# Reshaping a minibinder for a streptococcal RNA methyltransferase

The surface this binder covers is the edge of a β-sheet, with a helix on one side and loops around it. It belongs to the rRNA adenine N-6-methyltransferase of Streptococcus sanguinis. The 71-residue minibinder lays its third strand along that edge and rests its second helix nearby. All structures and binding effects described here are computed predictions, not measurements.

Target sequence: MKKNIKYSQNFLTNEKVLNQIIKQLNLKETDTVYEIGTGKGHLTTKLAKISKQVTSIELDSHLFNLSSEKLKLNIRVTLIHQDILQFQFPNKQRYKIVGSIPYHLSTQIIKKVVFESHASDIYLIVEEGFYKRTLDIHRSLGLLLHTQVSIQQLLKLPAECFHPKPKVNSVLIKLTRHTTDVPDKYWKLYTYFVSKWVNREYRQLFTKNQFHQAMKHAKVNNLSTVTYEQVLSIFNSYLLFNGRK

Starting binder: MSEREREARRELRELIPALRRTNLREVEEEVDGDIVVIYVVGARGSGKYVIKLEDGIEEQRRKIEHFVRQQ

A model of the two together, with the target as the first chain:
Amino acid sequence: MKKNIKYSQNFLTNEKVLNQIIKQLNLKETDTVYEIGTGKGHLTTKLAKISKQVTSIELDSHLFNLSSEKLKLNIRVTLIHQDILQFQFPNKQRYKIVGSIPYHLSTQIIKKVVFESHASDIYLIVEEGFYKRTLDIHRSLGLLLHTQVSIQQLLKLPAECFHPKPKVNSVLIKLTRHTTDVPDKYWKLYTYFVSKWVNREYRQLFTKNQFHQAMKHAKVNNLSTVTYEQVLSIFNSYLLFNGRK
Amino acid sequence: MSEREREARRELRELIPALRRTNLREVEEEVDGDIVVIYVVGARGSGKYVIKLEDGIEEQRRKIEHFVRQQ
């Protein structure tokens, strides 16, 4: 039974747009690529022409069978029929990730590729509204992602680029890893901090005096206009008040 | 037939039976000249691996073994 028929139902088939996307990826013949969502294999084929190898993961059995036949003898392509959320990326090899992901899985997939992979560069085609949410530091997702990656828009992809046409525009985004702002030993504390912070549950994080000291140190005058750097400063105050720094 | 191709064929003769002794449900091999296609089915998914014998089998063996460990 097809579950959630909106999965991967909007296919990017325009050759000019696919070539524009490929140009933005700046891939080399030495690159190993993991593709999320094989679809009908149009992007997969182009990735294989310009990289060392491509492993493409597709959840839908029908699409997997179609792409498997289309790409039957392509020596640069490995095809996996599996749920991407259950797929384990390699932990010792260098690779890049490229994906076209449906809206309803976007949060889960972006978290997986950022926190459960070692990809040097990650390229995703996402809905424009989702992209804006990844930048929003008043949301948990934004605060979690900012610790690990910088996110930039590379291309606007109007809805007309897809068949069938979706209701909203998409964008090609690049996530670039940087040195984490939160060391592994503090990660659980950070996720707890973020959950309380975004819900404005400040008393669960600080005493009244500690809160005033943290705001003053971060130079925060108005909580509605805080920056990521200020939130990070406040988290560091949280660590200090609890004898962790 | 090159020395690399001969070695790859020997390695495949050992790999395929070894895969059939894993937790995989199915292992199928198709040979098309100097290209070998390996299909595997596990508990969580399936995979298709294409090997050009002149290139050796090490890259695809590593990928298949990684797939097996996740099943």

In each round, a script makes several replacements in the running best design.

## Round 1: Y39W/G47Y/K63N

Binder Y39 and G47, on neighboring strands, only graze the target, while K63 on the second helix hydrogen-bonds to target Q53, T55 and T78. Does this variant show enhanced predicted affinity over the starting design?

No, greatly diminished. No reliable complex emerges, so contacts cannot explain the loss. One possibility is that tyrosine needs more room than the glycine site offers.

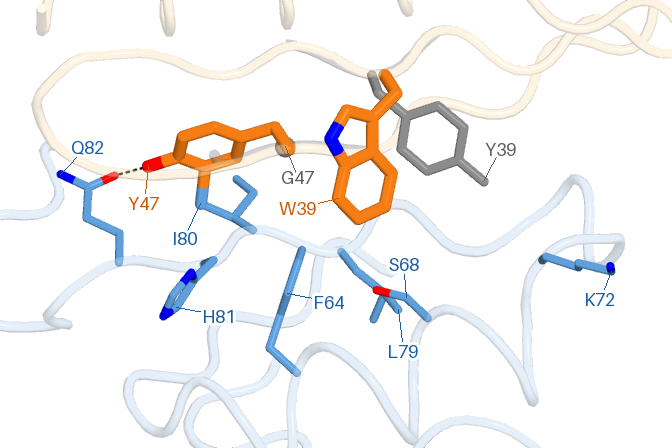
G47Y and Y39W near target F64, S68, L79 and I80, with old side chains gray, new ones orange and target residues blue. Only one of the repeated predictions is pictured each time, with dashes for its possible hydrogen bonds; the text goes by what most predictions agree on, which may be fewer bonds.

## Round 2: I35K/V50Y/H66L

Binder I35 and V50 both rest against target I75, with V50 also meeting L73 and N74. Binder H66 hydrogen-bonds to the target's Q88 backbone. Do these replacements improve or worsen binding?

They worsen predicted binding sharply, leaving the binder's placement uncertain. A charge and a bulky ring may suit that largely hydrophobic loop poorly.

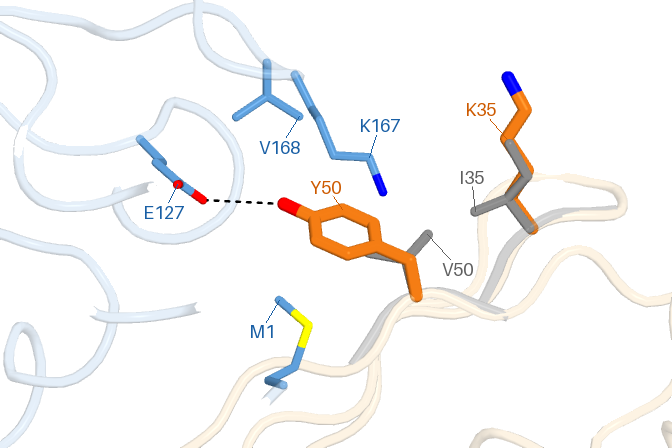
V50Y and I35K, with the old binder overlaid on the new pose and target M1, E127, K167 and V168 drawn.

## Round 3: R44K/K48Q/E59D

Binder R44 makes only glancing contact, and E59 hydrogen-bonds to target Q53. Binder K48 pairs its backbone with target L79 and bonds to the backbone of S68, L71 and K72. Good idea or bad idea for binding?

Bad idea: predicted binding drops steeply. There is no trustworthy pose to show which replacement is responsible.

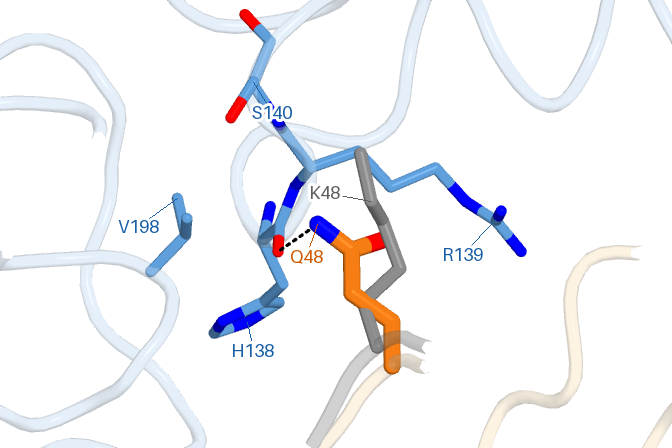
K48Q, with the old binder overlaid on the new pose and target H138, R139, S140 and V198 drawn.

## Round 4: G45A/R62E/K63L

Binder G45, in a loop, skims target H81, and R62 skims target Q93. Binder K63 holds its hydrogen bonds to the target's sheet. Is binding up, down or flat?

Flat, in the prediction, so the starting design stays. A45 settles against target Q82, but L63 cannot make lysine's hydrogen bonds, and binder E59 lets go of target Q53. Either those bonds matter little or the gains offset them.

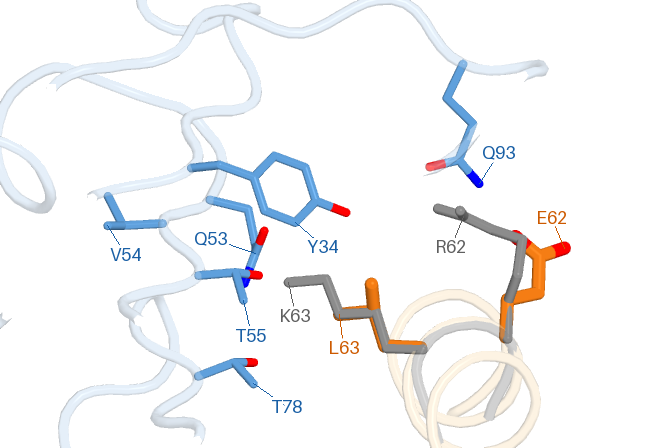
K63L and R62E with target Y34, Q53, T55, T78 and Q93.

## Round 5: G45A/S46I/H66F

Next to the lightly engaged G45, binder S46 pairs backbone to backbone with target H81. Binder H66 bonds to the target's Q88 backbone. What's the binding verdict?

Favorable: predicted binding is much stronger, and this becomes the running best. I46 keeps the strand pairing and reaches target F64, while A45 meets target Q82 and F66 lies against target Q88. Burying more nonpolar surface probably helps, though no replacement can be credited alone.

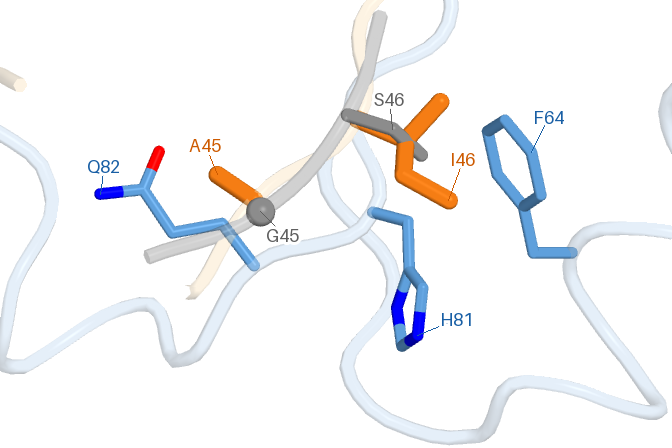
S46I and G45A with target F64, H81 and Q82.

## Round 6: Y39Q/I46T/K52I/F67T

Binder I46, K52 and F67 lean on target F64, I75 and I80 respectively, and Y39 brushes target S68. Does the variant show enhanced affinity over the running best?

No, predicted affinity is far lower, with no dependable bound structure. Removing the ring at 67 could uncover target I80, but the other replacements are suspects too.

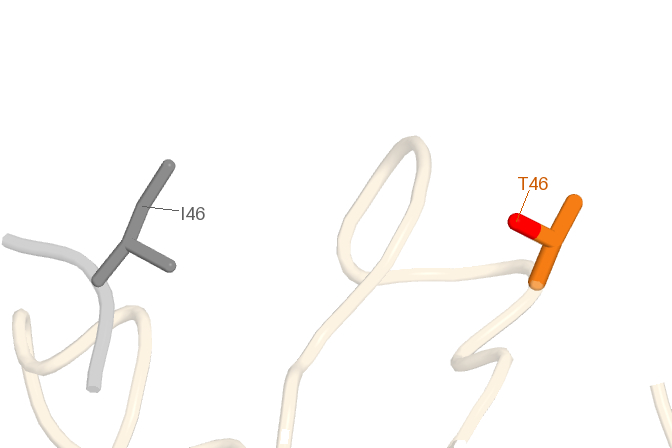
I46T, with the old binder overlaid on the new pose and no target residue near enough to draw.

## Round 7: K48Q/D55N/K63R

Binder K48 hydrogen-bonds to target S68 and the K72 backbone, and K63 to target Q53 and T78. Binder D55, in a loop, grazes target I75. Does this set improve or worsen binding?

It worsens predicted binding. Q48 keeps its bonds to target S68 but loses the one to K72, and R63 rests on target Q53 without bonding. The lost hydrogen bonds may outweigh a new salt bridge between binder E30 and target K72.

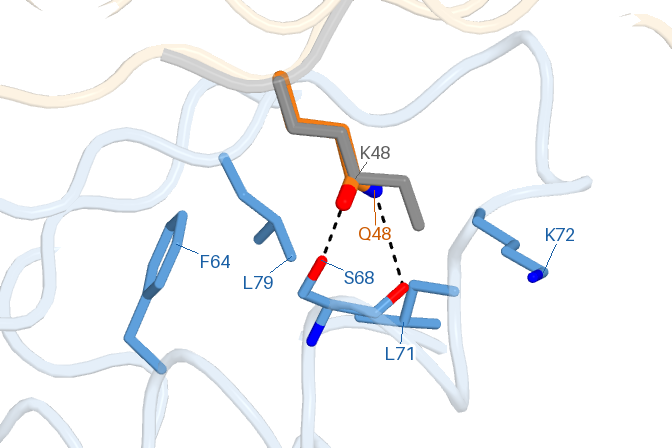
K48Q with target F64, S68, L71, K72 and L79.

## Round 8: D32Y/K48M/D55N/K63R

Binder D32, on the first strand, sits against target L73, while binder K48, D55 and K63 start from the same contacts as last round. Good idea or bad idea?

Good idea: predicted affinity rises, and all four replacements carry forward. Y32 covers target K72 and L73 and hydrogen-bonds to K72. M48 lies along target S68, K72 and L79, keeping the backbone pairing.

Only positions 32 and 48 differ from round 7, so the advantage over that variant comes from one or both. Tyrosine and methionine plausibly suit the long hydrocarbon stem of target K72.

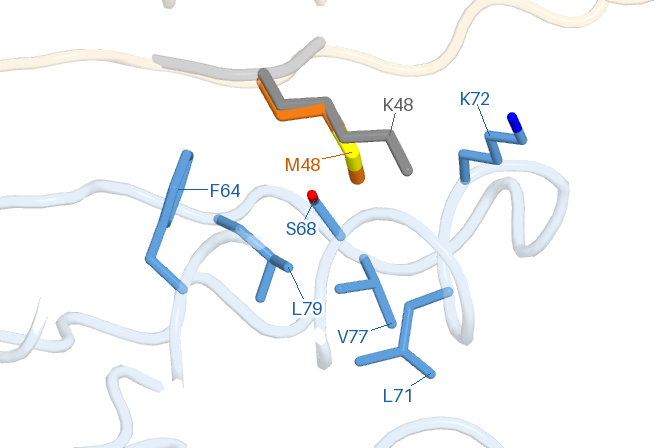
K48M with target S68, L71, K72, V77 and L79.

## Round 9: Q60T/R63K/Q70T

Along the binder's second helix, Q60 skims target T78, R63 rests on target Q53, and Q70 lies against target Q88 and bonds to its backbone. Up, down or flat?

Down, by prediction. Binder K63 and E59 regain hydrogen bonds to target Q53, but T60 has no lasting contact and T70 loses the backbone bond. Threonine may be too short to stand in for these glutamines.

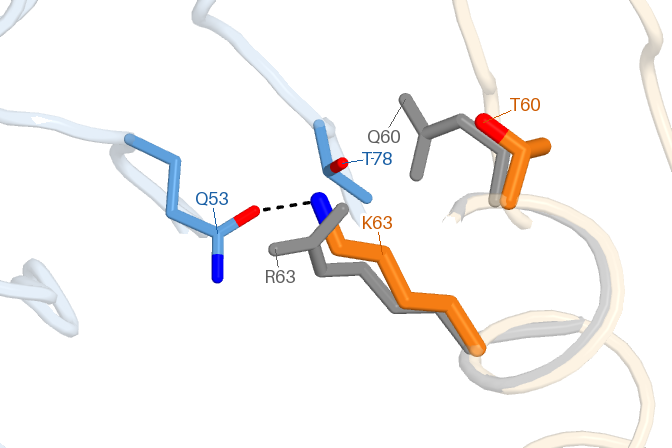
R63K and Q60T with target Q53 and T78.

## Round 10: E28R/V37T/Y49F

In the binder's sheet, E28 has no lasting target contact, V37 touches target K72, and Y49 sits on target T78. What's the verdict?

Favorable: stronger predicted binding makes this the running best. T37, about the size of valine, keeps its contact and adds a hydrogen bond to the target's K72 backbone. F49 stays on target T78, and R28 remains unengaged. Binder E59 gains a salt bridge to target K52 as E30 loses its own to target K72. The new hydrogen bond is a plausible cause, but it is not isolated.

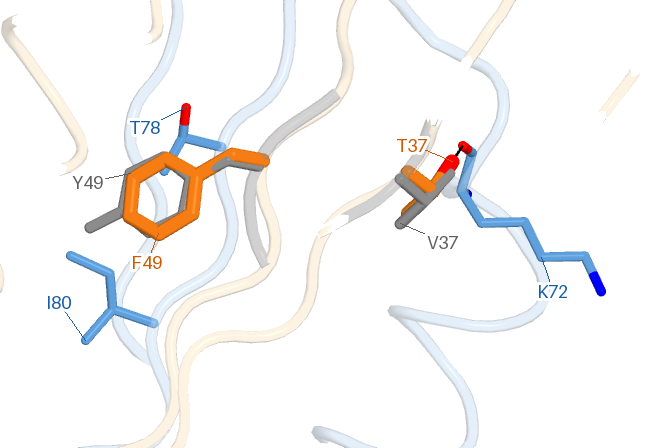
V37T and Y49F with target K72, T78 and I80.

## Round 11: R44K/I46S/M48Q/F66Y

Binder R44 grazes target H81, I46 touches target F64, M48 nestles between the target's helix and strand, and F66 now meets target P90. Is affinity enhanced over the running best?

No, predicted affinity is comparable, and nothing carries forward. S46 gives up target F64, while Q48 hydrogen-bonds to target S68 and Y66 to the backbone of target Q88 and F89. The strand pairing survives, and polar contacts may make up for lost nonpolar ones.

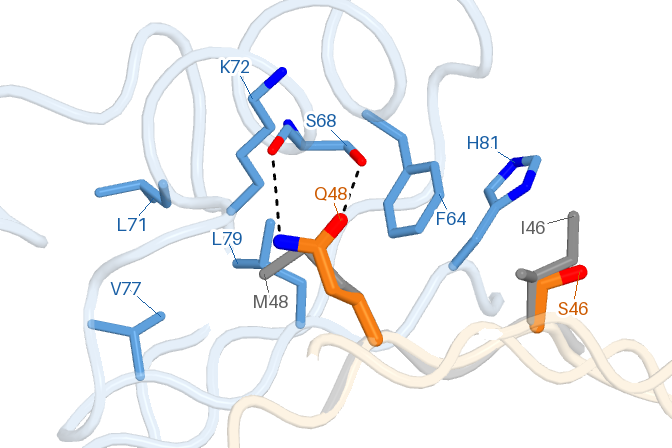
M48Q and I46S with target F64, S68, K72, L79 and H81.

## Round 12: E29P/N55D/E59D

Binder E29 has no persistent partner on the target, N55 brushes target I75, and E59 forms the salt bridge to target K52. Does this improve or worsen binding?

Neither; the prediction looks neutral, and the running best stands. P29 stays off the interface and D55 still brushes target I75. The shorter D59 loses the salt bridge, which suggests that it contributes little.

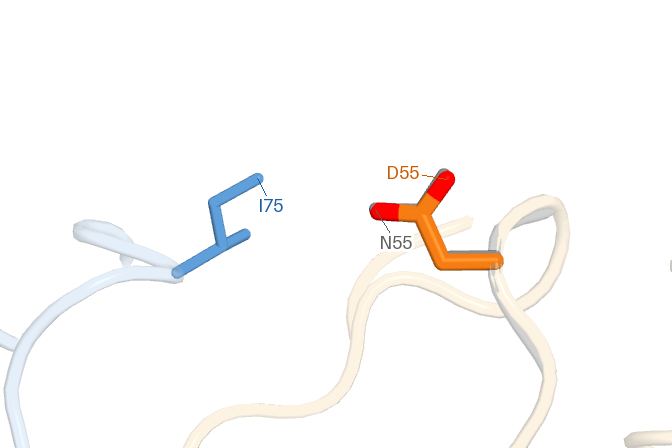
N55D with target I75.

## Round 13: T37Q/I46Y/M48Y/Q70T

Binder T37 and Q70 bond to the target backbone at K72 and Q88. Binder I46 meets target F64, and M48 touches target S68, L71, K72 and L79. Good idea or bad idea?

Bad idea: modelled binding falls a long way. Q37 keeps its bond and Y46 still reaches target F64, but the Y48 side chain settles only against target S68. Binder Y32 loses target K72, and T70 loses the bond to target Q88. A rigid ring at 48 may disrupt the fit around K72, though the blame could be shared.

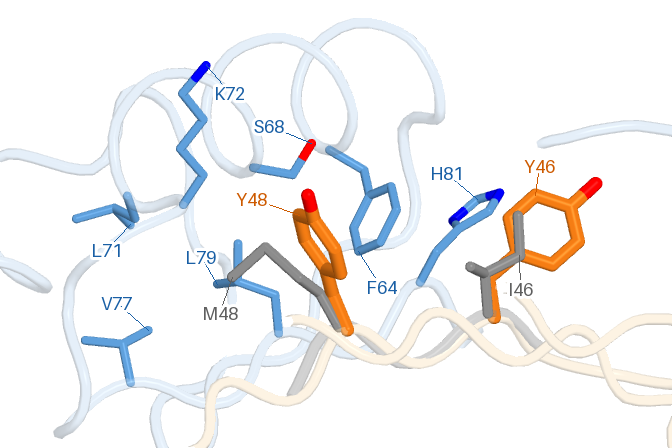
M48Y and I46Y with target F64, S68, K72, L79 and H81.

## Round 14: A45N/I46Q/K52S/Q60Y

Binder A45, I46 and K52 touch target Q82, F64 and I75 respectively, while Q60 makes only faint contacts. Does binding go up, down or stay flat?

It is predicted to stay flat, leaving the running best in place. N45, Q46 and S52 keep those partners, Q46 adds a hydrogen bond to target H81, and Y60 just grazes target I75. These positions seem tolerant.

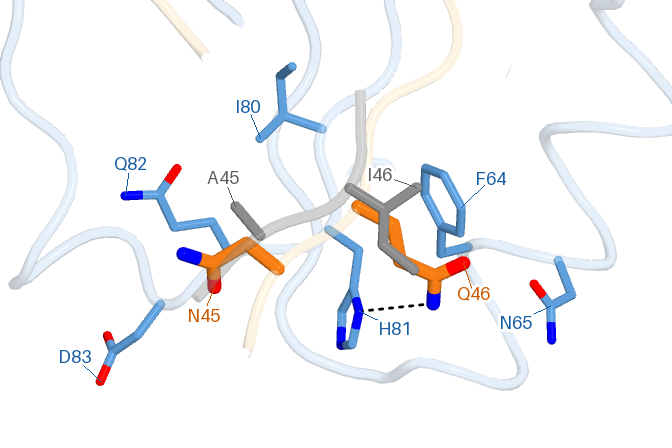
I46Q and A45N with target F64, H81 and Q82.

## Round 15: Y39T/R63S/F66Y

Binder Y39 skims target S68 and K72, R63 leans on target Q53, and F66 on target P90. What's the binding verdict?

Indifferent: no real predicted change, so the variant is set aside. T39 and S63 fall out of contact, apparently at little cost. Y66 bonds to the target's Q88 backbone as binder Q70 stops doing so, perhaps an even trade.

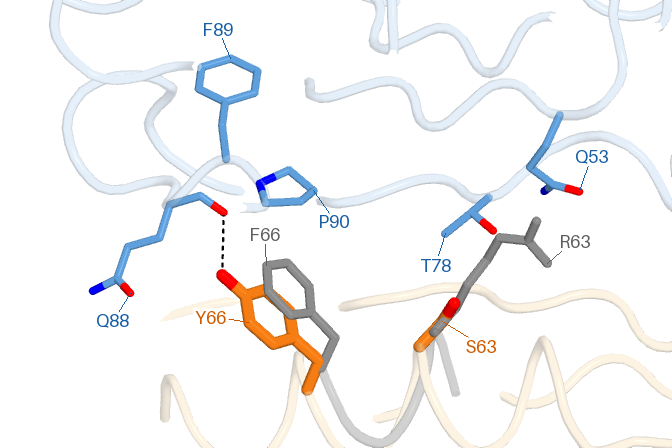
F66Y and R63S with target Q53, T78, Q88, F89 and P90.

## Round 16: Y39R/R44K/M48Q

Binder Y39 and R44 touch the target lightly, while M48 spans its helix and edge strand. Does this variant show enhanced affinity?

No, computed affinity is comparable, and the running best holds. R39 hydrogen-bonds to target N65, K44 stays peripheral, and Q48 bonds to the target's S68 backbone while touching K72. Glutamine again looks acceptable at 48, hinting that Y32 matters more than M48 in round 8.

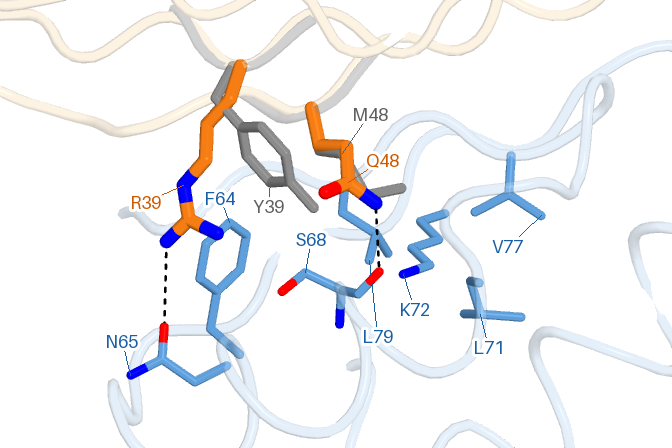
M48Q and Y39R with target N65, S68, K72 and L79.

## Round 17: M48T/R63Y/Q70L

Binder M48 lies between the target's helix and L79, R63 rests on target Q53, and Q70 bonds to the target's Q88 backbone. Will these replacements improve or worsen binding?

They worsen it greatly in the prediction, and no convincing pose remains. Threonine may lack the reach needed at 48, and leucine's side chain cannot hydrogen-bond at 70, but neither explanation can be checked against contacts.

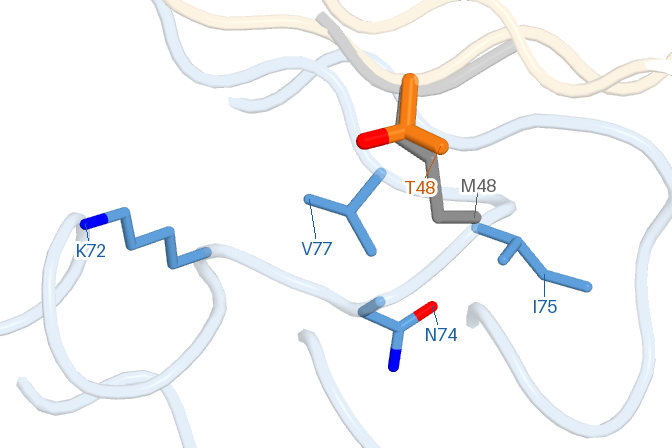
M48T, with the old binder overlaid on the new pose and target K72, N74, I75 and V77 drawn.

## Round 18: Y39W/I46T/K52W

Binder Y39 brushes the target's helix, I46 touches target F64, and binder K52 lies on target I75. Good idea or bad idea?

Neither, really: predicted binding holds steady, and the variant is not kept. W39 reaches target F64 and S68, while T46 and W52 retain their partners. This tolerance suggests that the losses in rounds 1 and 6 owe more to other replacements than to Y39W or I46T.

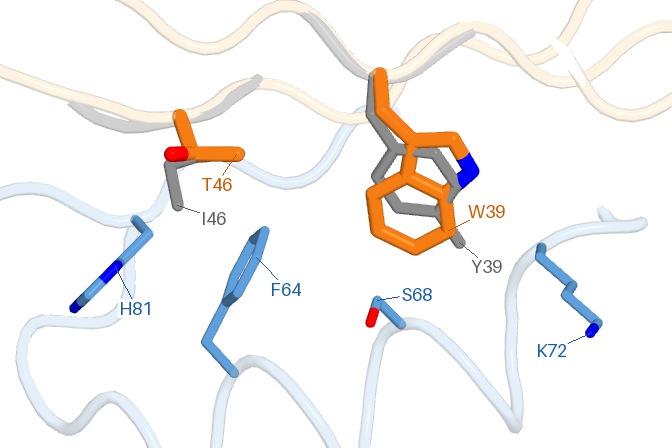
I46T and Y39W with target F64, S68, K72 and H81.

## What this target wants from a binder

The best design overall comes from round 10. It carries E28R/D32Y/V37T/G45A/S46I/K48M/Y49F/D55N/K63R/H66F and is predicted to bind far better than the start, with a confidently modelled interface.

Final binder: MSEREREARRELRELIPALRRTNLREVREEVYGDIVTIYVVGARAIGMFVIKLENGIEEQRRRIEFFVRQQ

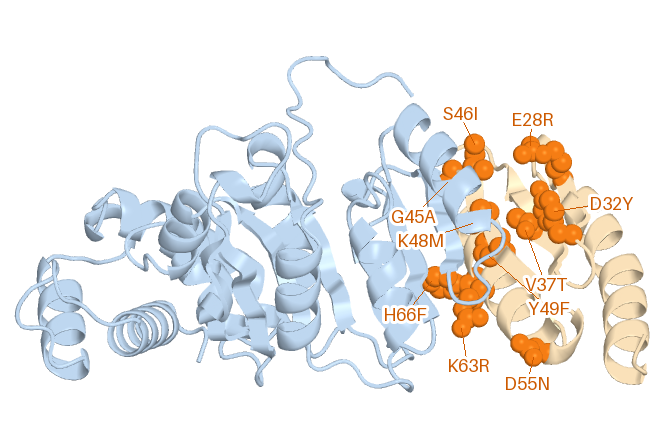
The final complex, with the target pale blue, the binder pale orange and side chains that differ from the start as orange spheres.

The predictions favor a binder strand whose backbone pairs with target H81 and L79 through positions 46 and 48. Side-chain preferences are inferences, since replacements always come in groups. Position 46 accepts isoleucine, serine, threonine or glutamine. Position 48 does best with a long, flexible side chain such as methionine or glutamine.

Around target K72, L73 and I75, the favored arrangement is tyrosine at binder position 32, threonine at 37, and aliphatic residues at 35 and 50. Binder F49 and F67 cover target T78 and I80. Near target Q88 and P90, the predictions favor phenylalanine or tyrosine at binder position 66 and glutamine at 70. Binder positions 39, 52 and 63 look more forgiving.

The replacements to avoid are those seen only in variants with weaker predicted binding, notably lysine at 35, tyrosine at 47, 48 or 50, threonine at 48 or 67, and threonine or leucine at 70.